Researcher: The target is a bacterial HicB family protein: MKFNVTLDRDEDGAWIVECPSIPGCVSQGQTKEEALENIKDAIAACLQVRAERGLPLTIETHQVEVVA

The starting design is a 94-residue minibinder: GLSERERRRLRRLLRRIMDIILDVAERRIEGGEEDEDEFFEEVDEAVEEYFEELDDEEREEAREFYEEEFDEEVKLSLFYQYLRIYERRRRRRQ

This is the structural model for those sequences.
């Protein structure tokens, strides 16, 4: 199963990774590679909690084309 | 711009709160404590201690951010995130 993730940096330069299709799914790391590895555990944990609570596992996302 | 600097600052706040929650989860998991309500209470107390270290303006912003972004579902997800790491390490020792 594949998830799209976003990468960002905080004020101190640490990496923040989020999975936008799963509410509240976030991880961090000192390197990009570490943060990307950590988001895998975050995704699994979030899905577990949502399943246990009878919530939809993900929210709907779509791609749209924009002419710039 | 203004929104980019604010965004990066909020990302640091998010990271600091996540670190606190994961540290509480670590202590409770290694100590064998399983009560969820006690976990939530300990998290709220630890986060508030951090907020008291901030300037007044930053503190108000941090409390609003915490209440909006860190509900019980998010806190439990971080607890289970650490539990997955902990259990993986135990399996390697066995």
């Amino acid at each position: 199963m594949k998830f799209n993730v976003t990468l960002d940096r905080d004020e101190d330069g640490a990496w923040i990774v989020e999975c936008p299709s799963i509410p509240g799914c976030v991880s961090q790391g000192q390197t990009k590679e570490e943060a990307l590895e950590n988001i895998k555990d975050a995704i699994a944990a979030c899905l577990q909690v949502r399943a246990e609570r009878g919530l939809p596992l993900t929210i709907e996302t779509h791609q749209v084309e924009v002419v710039a | 711009g203004l929104s980019e600097r604010e965004r990066r600052r909020l990302r640091r706040l998010l990271r600091r709160i996540m670190d606190i929650i994961l540290d509480v989860a670590e202590r409770r998991i290694e100590g064998g404590e399983e009560d969820e309500d006690e976990f939530f209470e300990e998290v709220d107390e630890a986060v508030e201690e951090y907020f008291e270290e901030l300037d007044d303006e930053e503190r108000e912003e941090a409390r609003e951010f915490y209440e909006e972004e860190f509900d019980e579902e998010v806190k439990l997800s971080l607890f289970y995130q650490y539990l997955r790491i902990y259990e993986r390490r135990r399996r390697r020792r066995q």

Where do they meet?

Modeller: Binder helix 1 lies over the target's acidic Asp8, Asp10, Glu11 and Asp12 and the strand residues Ile16, Val26 and Gln28. Binder helix 4 runs along a target helix bearing Asp41, Ala42, Ala45, Cys46 and Val49. All structures and effects here come from computation, not experiment.

Researcher: Does R11L+Q81M make this a weaker binder?

Modeller: Not weaker; it is predicted to be stronger. In helix 1, Arg11 forms salt bridges with target Asp8 and Glu18; leucine gives these up but rests against Asp8, Asp10 and Ile16. In helix 4, Met81 keeps glutamine's contacts with target Asp41 and Ala42 and adds Ser27, while binder Ile85 gains Asn38 and Asp41. Greasier side chains may suit these partly nonpolar surfaces, though neither mutation can be credited alone. Both carry forward into the parent, the best design so far.

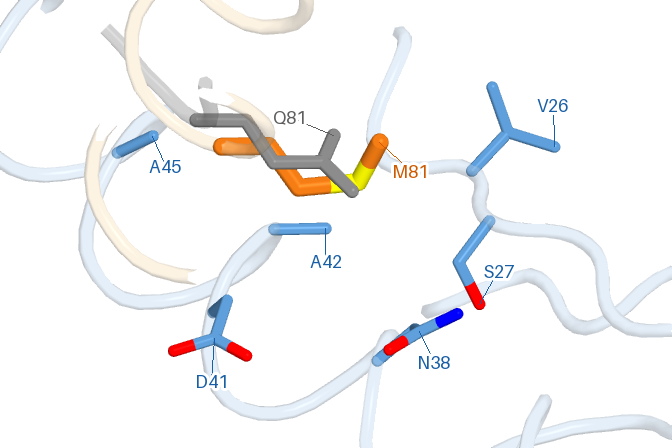
Q81M near target Ser27, Asp41 and Ala42, with the old side chain gray, the new one orange and target residues blue. Only one of the repeated predictions is pictured each time, with dashes for its possible hydrogen bonds; the text counts only contacts that most of the models share.

Researcher: With E60R, would the binder hold on more firmly?

Modeller: No, about as firmly as the parent, by prediction. Neither side chain at this helix 3 position keeps hold of the target, which probably explains why reversing the charge matters little.

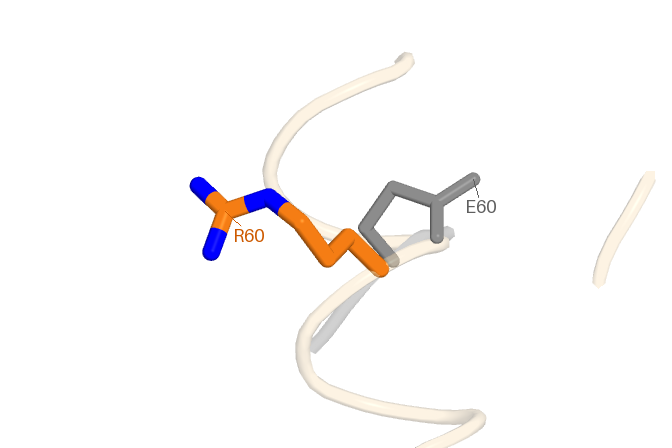
E60R, with no target residue near enough to draw.

Researcher: Is I85Y better, worse or the same?

Modeller: Predicted far worse. Ile85 in helix 4 sits against target Asn38 and Asp41, and with tyrosine no reliable complex emerges. The larger ring may not fit there.

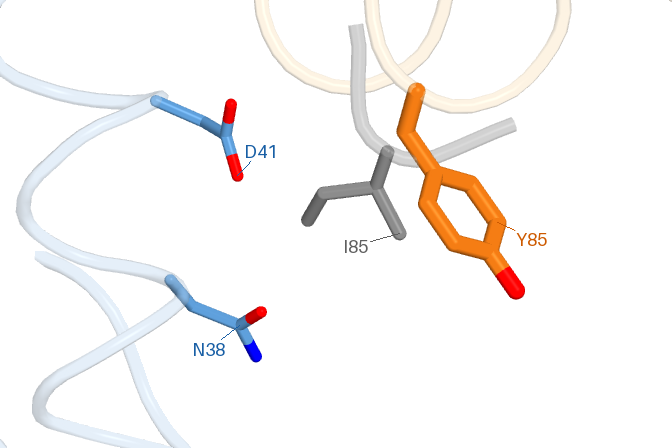
I85Y overlaid on the parent's pose, beside target Asn38 and Asp41.

Researcher: Does R8A+L14V show enhanced affinity?

Modeller: No, computed affinity is greatly diminished, and the binder's placement becomes uncertain. In the parent's helix 1, Arg8 leans on target Glu11 and hydrogen-bonds to it backbone to backbone, while Leu14 grazes Ile16, Glu18 and Val26. Alanine could still make a backbone bond, so lost side-chain bulk at either position is a plausible cause.

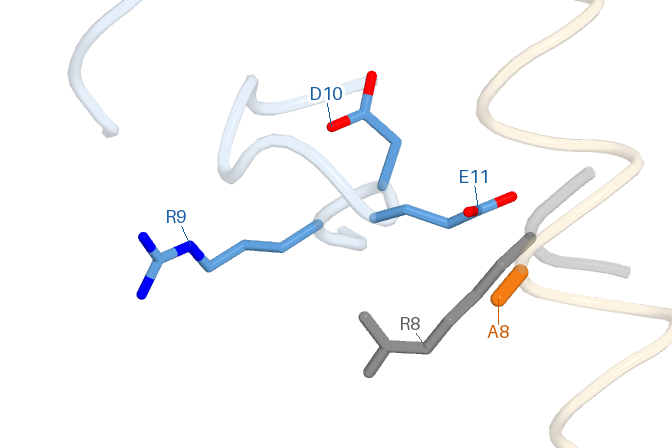
R8A beside target Arg9, Asp10 and Glu11.

Researcher: What does L11R+Y80R do to affinity?

Modeller: It lowers predicted affinity sharply, leaving no trustworthy pose. Leu11 normally touches target Asp8, Asp10 and Ile16, and Tyr80 in helix 4 covers target Ala45 and Val49. The starting design accommodates Arg11, so suspicion falls on putting a charge over that nonpolar pair, though the two are not separated here.

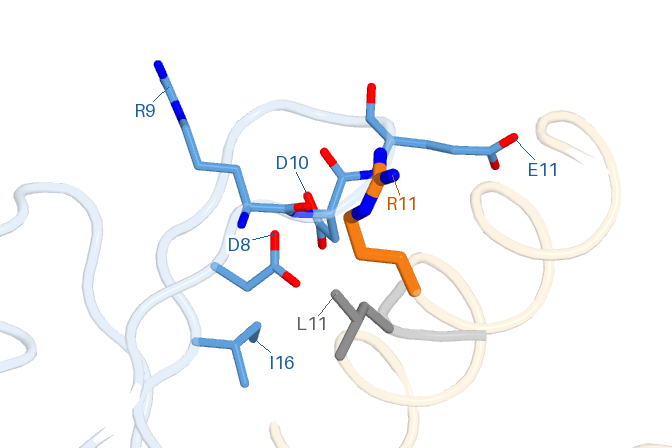
L11R overlaid on the parent's pose, near target Asp8, Asp10 and Ile16.

Researcher: Is R88L predicted to be the better binder?

Modeller: No, predicted far worse, without a dependable docking position. Arg88 in helix 4 makes a salt bridge with target Asp41. Leucine cannot, which suggests this charge pair is an important anchor.

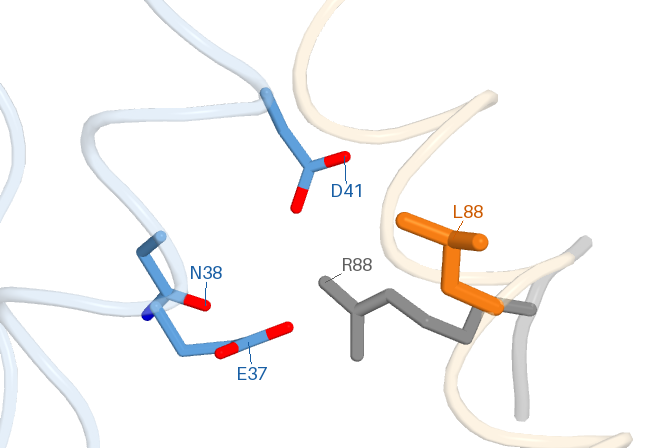
R88L overlaid on the parent's pose, near target Glu37, Asn38 and Asp41.

Researcher: Does V74T weaken binding?

Modeller: No, it is predicted to strengthen it. Valine and the similarly shaped but more polar threonine both just brush target Gly24 from helix 4. Elsewhere, binder Glu36 gains a salt bridge with target Arg53, and binder Arg89 loses one with target Glu34. The local contacts don't explain the gain. V74T joins the parent.

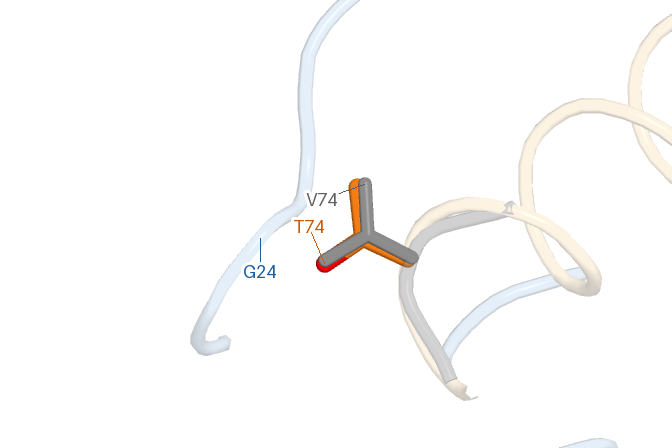
V74T beside target Gly24.

Researcher: Would S77T give a firmer grip?

Modeller: No, a much looser one is expected. Ser77 in helix 4 nestles against target Cys46. Threonine touches Ala45 as well, but binder Leu76 loses target Val49, and the bridge from binder Glu36 to target Arg53 disappears. The extra methyl group may wedge the helices apart.

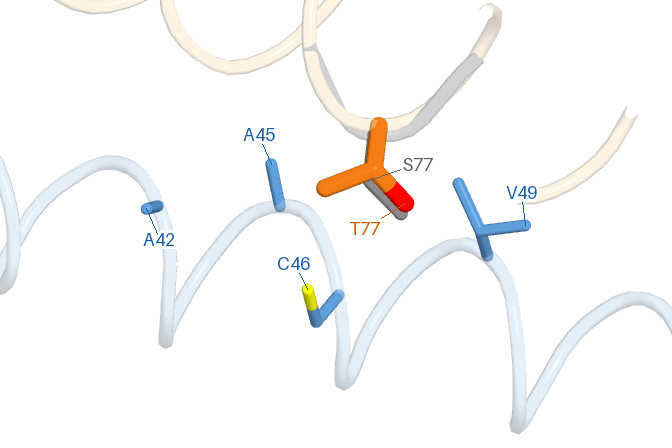
S77T among target Ala42, Ala45, Cys46 and Val49.

Researcher: How does F40L+Y80K compare with the parent?

Modeller: Far worse in the prediction, with no settled pose. Phe40 in helix 2 only skims target Arg53, whereas Tyr80 covers target Ala45 and Val49. Lysine seems a poor substitute on that greasy surface, but the smaller leucine could also contribute.

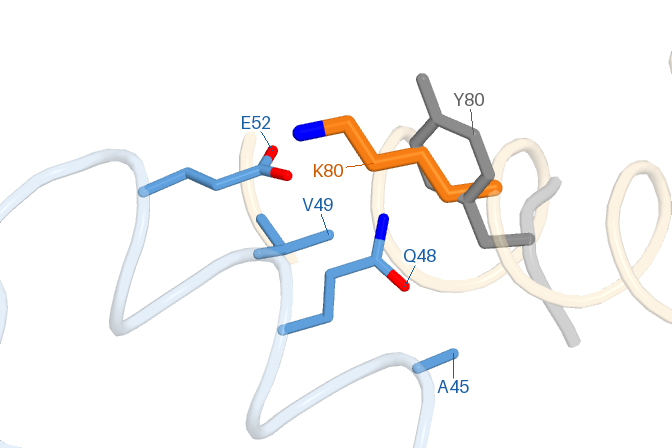
Y80K overlaid on the parent's pose, near target Ala45, Gln48 and Val49.

Researcher: Is affinity enhanced with S77T+R92A?

Modeller: No, modelled affinity falls steeply. Thr77 again adds target Ala45 to Cys46. Binder Arg84 loses its close packing with target Asp41, though binder Met18 gains Ser27. Position 92, late in helix 4, makes no lasting contact either way, and S77T alone suffices for a drop this large.

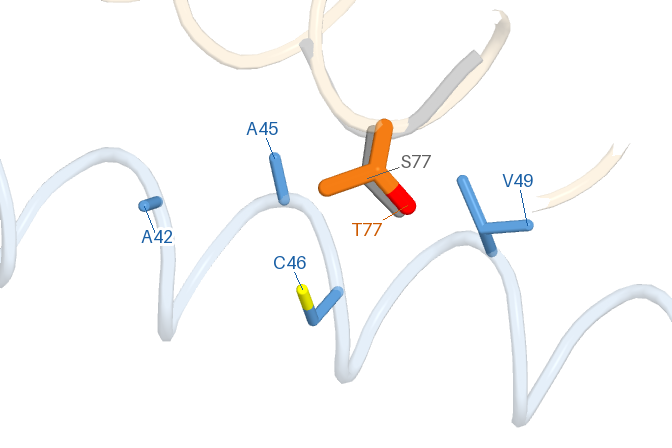
S77T near target Ala45 and Cys46.

Researcher: What effect does Y50W have?

Modeller: Nothing meaningful; predicted affinity holds steady. Neither ring at this helix 2 position engages the target. Binder Arg16 loses its salt bridge with target Asp12, apparently at little cost. The parent stays unchanged.

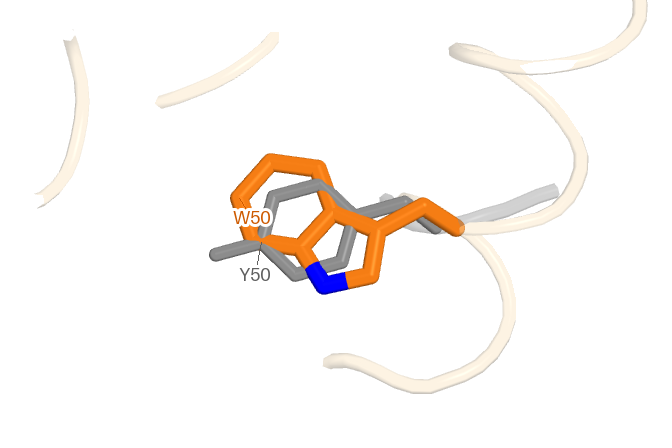
Y50W, with no target residue within drawing range.

Researcher: Is R15E+L78V predicted to bind better?

Modeller: No, far worse, and the complex is no longer credible. Arg15 in helix 1 bridges to target Asp10 and Asp12 and lies across Ala14, Ile16 and Gln28. Glutamate would likely be repelled by those acids. Leu78 in helix 4 has only a glancing contact with target Val26, but shortening it may matter too.

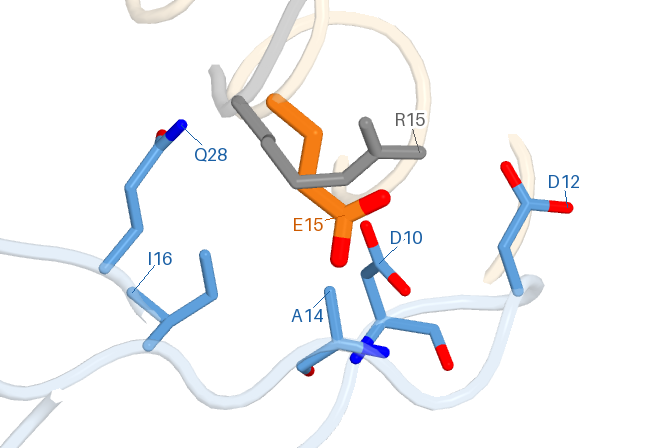
R15E overlaid on the parent's pose, near target Asp10, Asp12 and Gln28.

Researcher: Does S77T+Y80K make a weaker binder?

Modeller: Yes, much weaker by prediction, with no clear binding position. It alters both Ser77, against target Cys46, and Tyr80, over target Ala45 and Val49. Crowding and added charge may each disturb this stretch of helix 4.

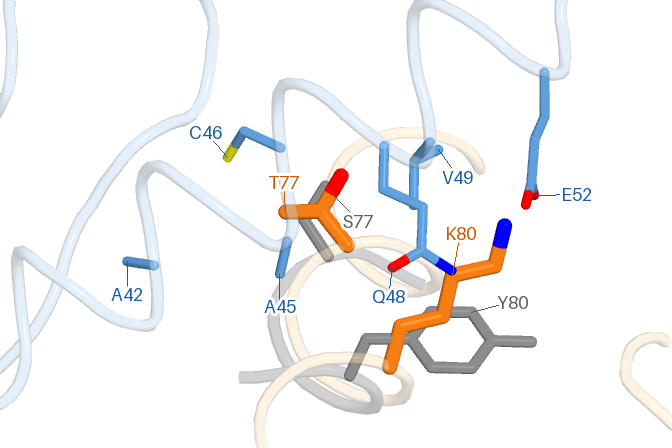
S77T and Y80K overlaid on the parent's pose, near target Ala45, Cys46 and Val49.

Researcher: Would Y80K alone hold on more firmly than the parent?

Modeller: No, far less firmly in the model, again without a reliable pose. This mutation is therefore enough by itself. Target Ala45 and Val49 seem to favor a broad ring over a flexible, charged chain, consistent with the earlier lysine and arginine variants.

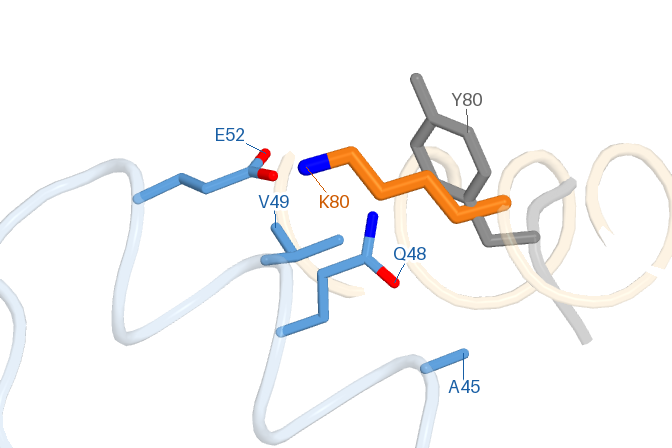
Y80K overlaid on the parent's pose, beside target Ala45, Val49 and Glu52.

Researcher: Is R12K better, worse or the same?

Modeller: Predicted worse. In helix 1, lysine still touches target Asp10, Glu11 and Asp12 and keeps the salt bridge to Asp12, but loses the one to Glu11. Arginine's wider guanidinium group probably spans neighboring acids better.

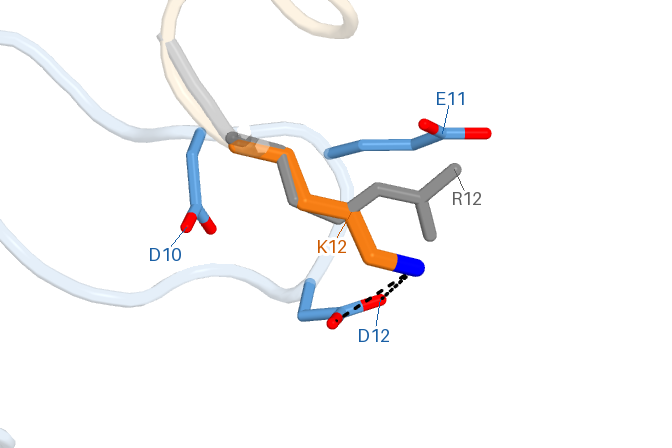
R12K beside target Asp10, Glu11 and Asp12.

Researcher: Does L83Q enhance affinity?

Modeller: No, computed affinity is greatly reduced. Neither residue at this helix 4 position makes a persistent target contact, yet binder Leu76 loses target Val49. Leucine may support the binder's own fold, but the contacts leave the size of the drop unexplained.

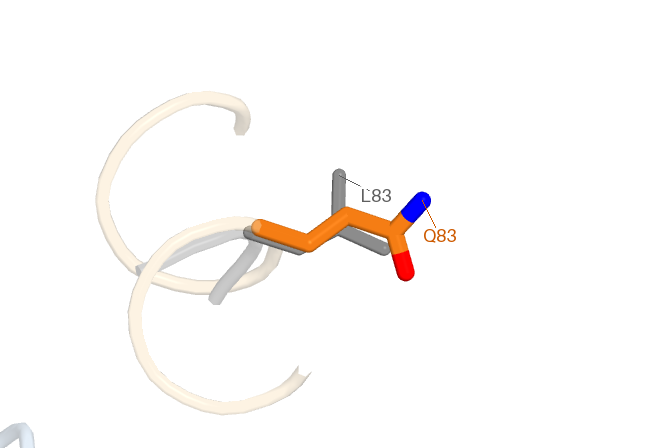
L83Q, with the parent overlaid on the variant's pose and no target residue close enough to draw.

Researcher: What does G1H do to affinity?

Modeller: Nothing appreciable is predicted. This terminal loop position stays out of the interface as glycine or histidine, so the parent stands.

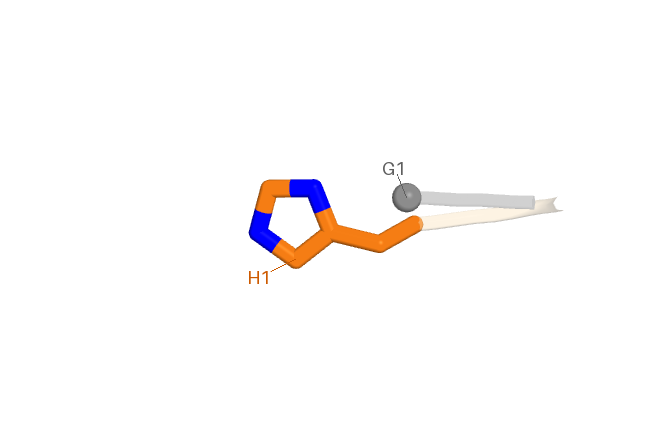
G1H, with no target residue near enough to show.

Researcher: Is L11F+E73A the better binder?

Modeller: No, predicted far worse. Phe11 keeps leucine's contacts and adds target Arg9, and binder Met18 gains Ser27. However, binder Arg8 loses its backbone bond to target Glu11, and binder Arg12 fits less closely against Asp10 and Asp12. In helix 4, Glu73 lies against target Val49, Arg53 and Leu55 and forms a salt bridge with Arg53; alanine merely grazes Val49 and Leu55. A ring displacing helix 1, the lost charge pair, or both could be responsible.

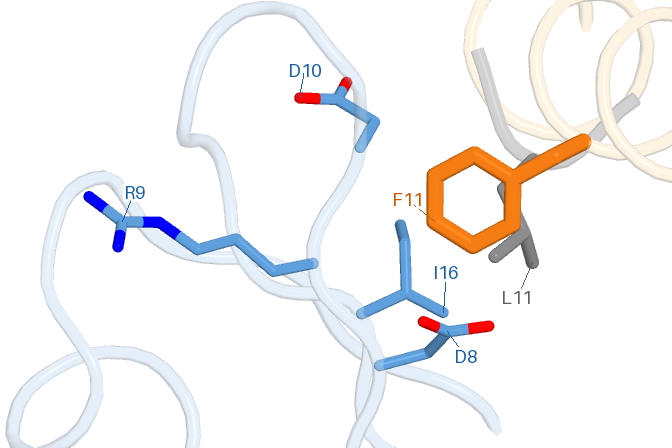
L11F near target Asp8, Arg9, Asp10 and Ile16.

Researcher: Which design is best overall?

Modeller: The one carrying R11L+Q81M+V74T, predicted to bind far better than the start, with a confidently modelled interface: GLSERERRRLLRLLRRIMDIILDVAERRIEGGEEDEDEFFEEVDEAVEEYFEELDDEEREEAREFYEEEFDEETKLSLFYMYLRIYERRRRRRQ

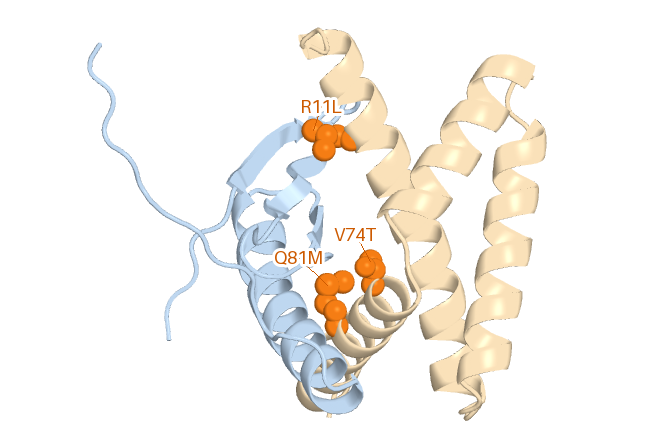
The final complex, with the target pale blue, the binder pale orange and the changed side chains as orange spheres.

Researcher: What does this target want from a binder?

Modeller: The predictions favor arginines facing its acids: binder Arg12 and Arg15 at the stretch from Asp10 to Asp12, and Arg84 and Arg88 at Asp41. Binder Glu36, Glu72 and Glu73 supply the opposite charge for target Arg53. Between these charge pairs, close fit seems to matter: a small Ser77 against target Cys46, an aromatic Tyr80 over Ala45 and Val49, and a compact Ile85 by Asp41. Binder Leu11 and Met81 are favored as a pair, and Thr74 helps for unclear reasons.

The predictions argue against enlarging binder positions 77 or 85, putting a positive charge at 80, swapping Arg12 for lysine, removing the charge at 88, or making Leu83 polar even though it lies outside the interface. Reversing the charge at 15 and trimming Arg8, Leu14 or Glu73 also look risky, though each appears only alongside another mutation.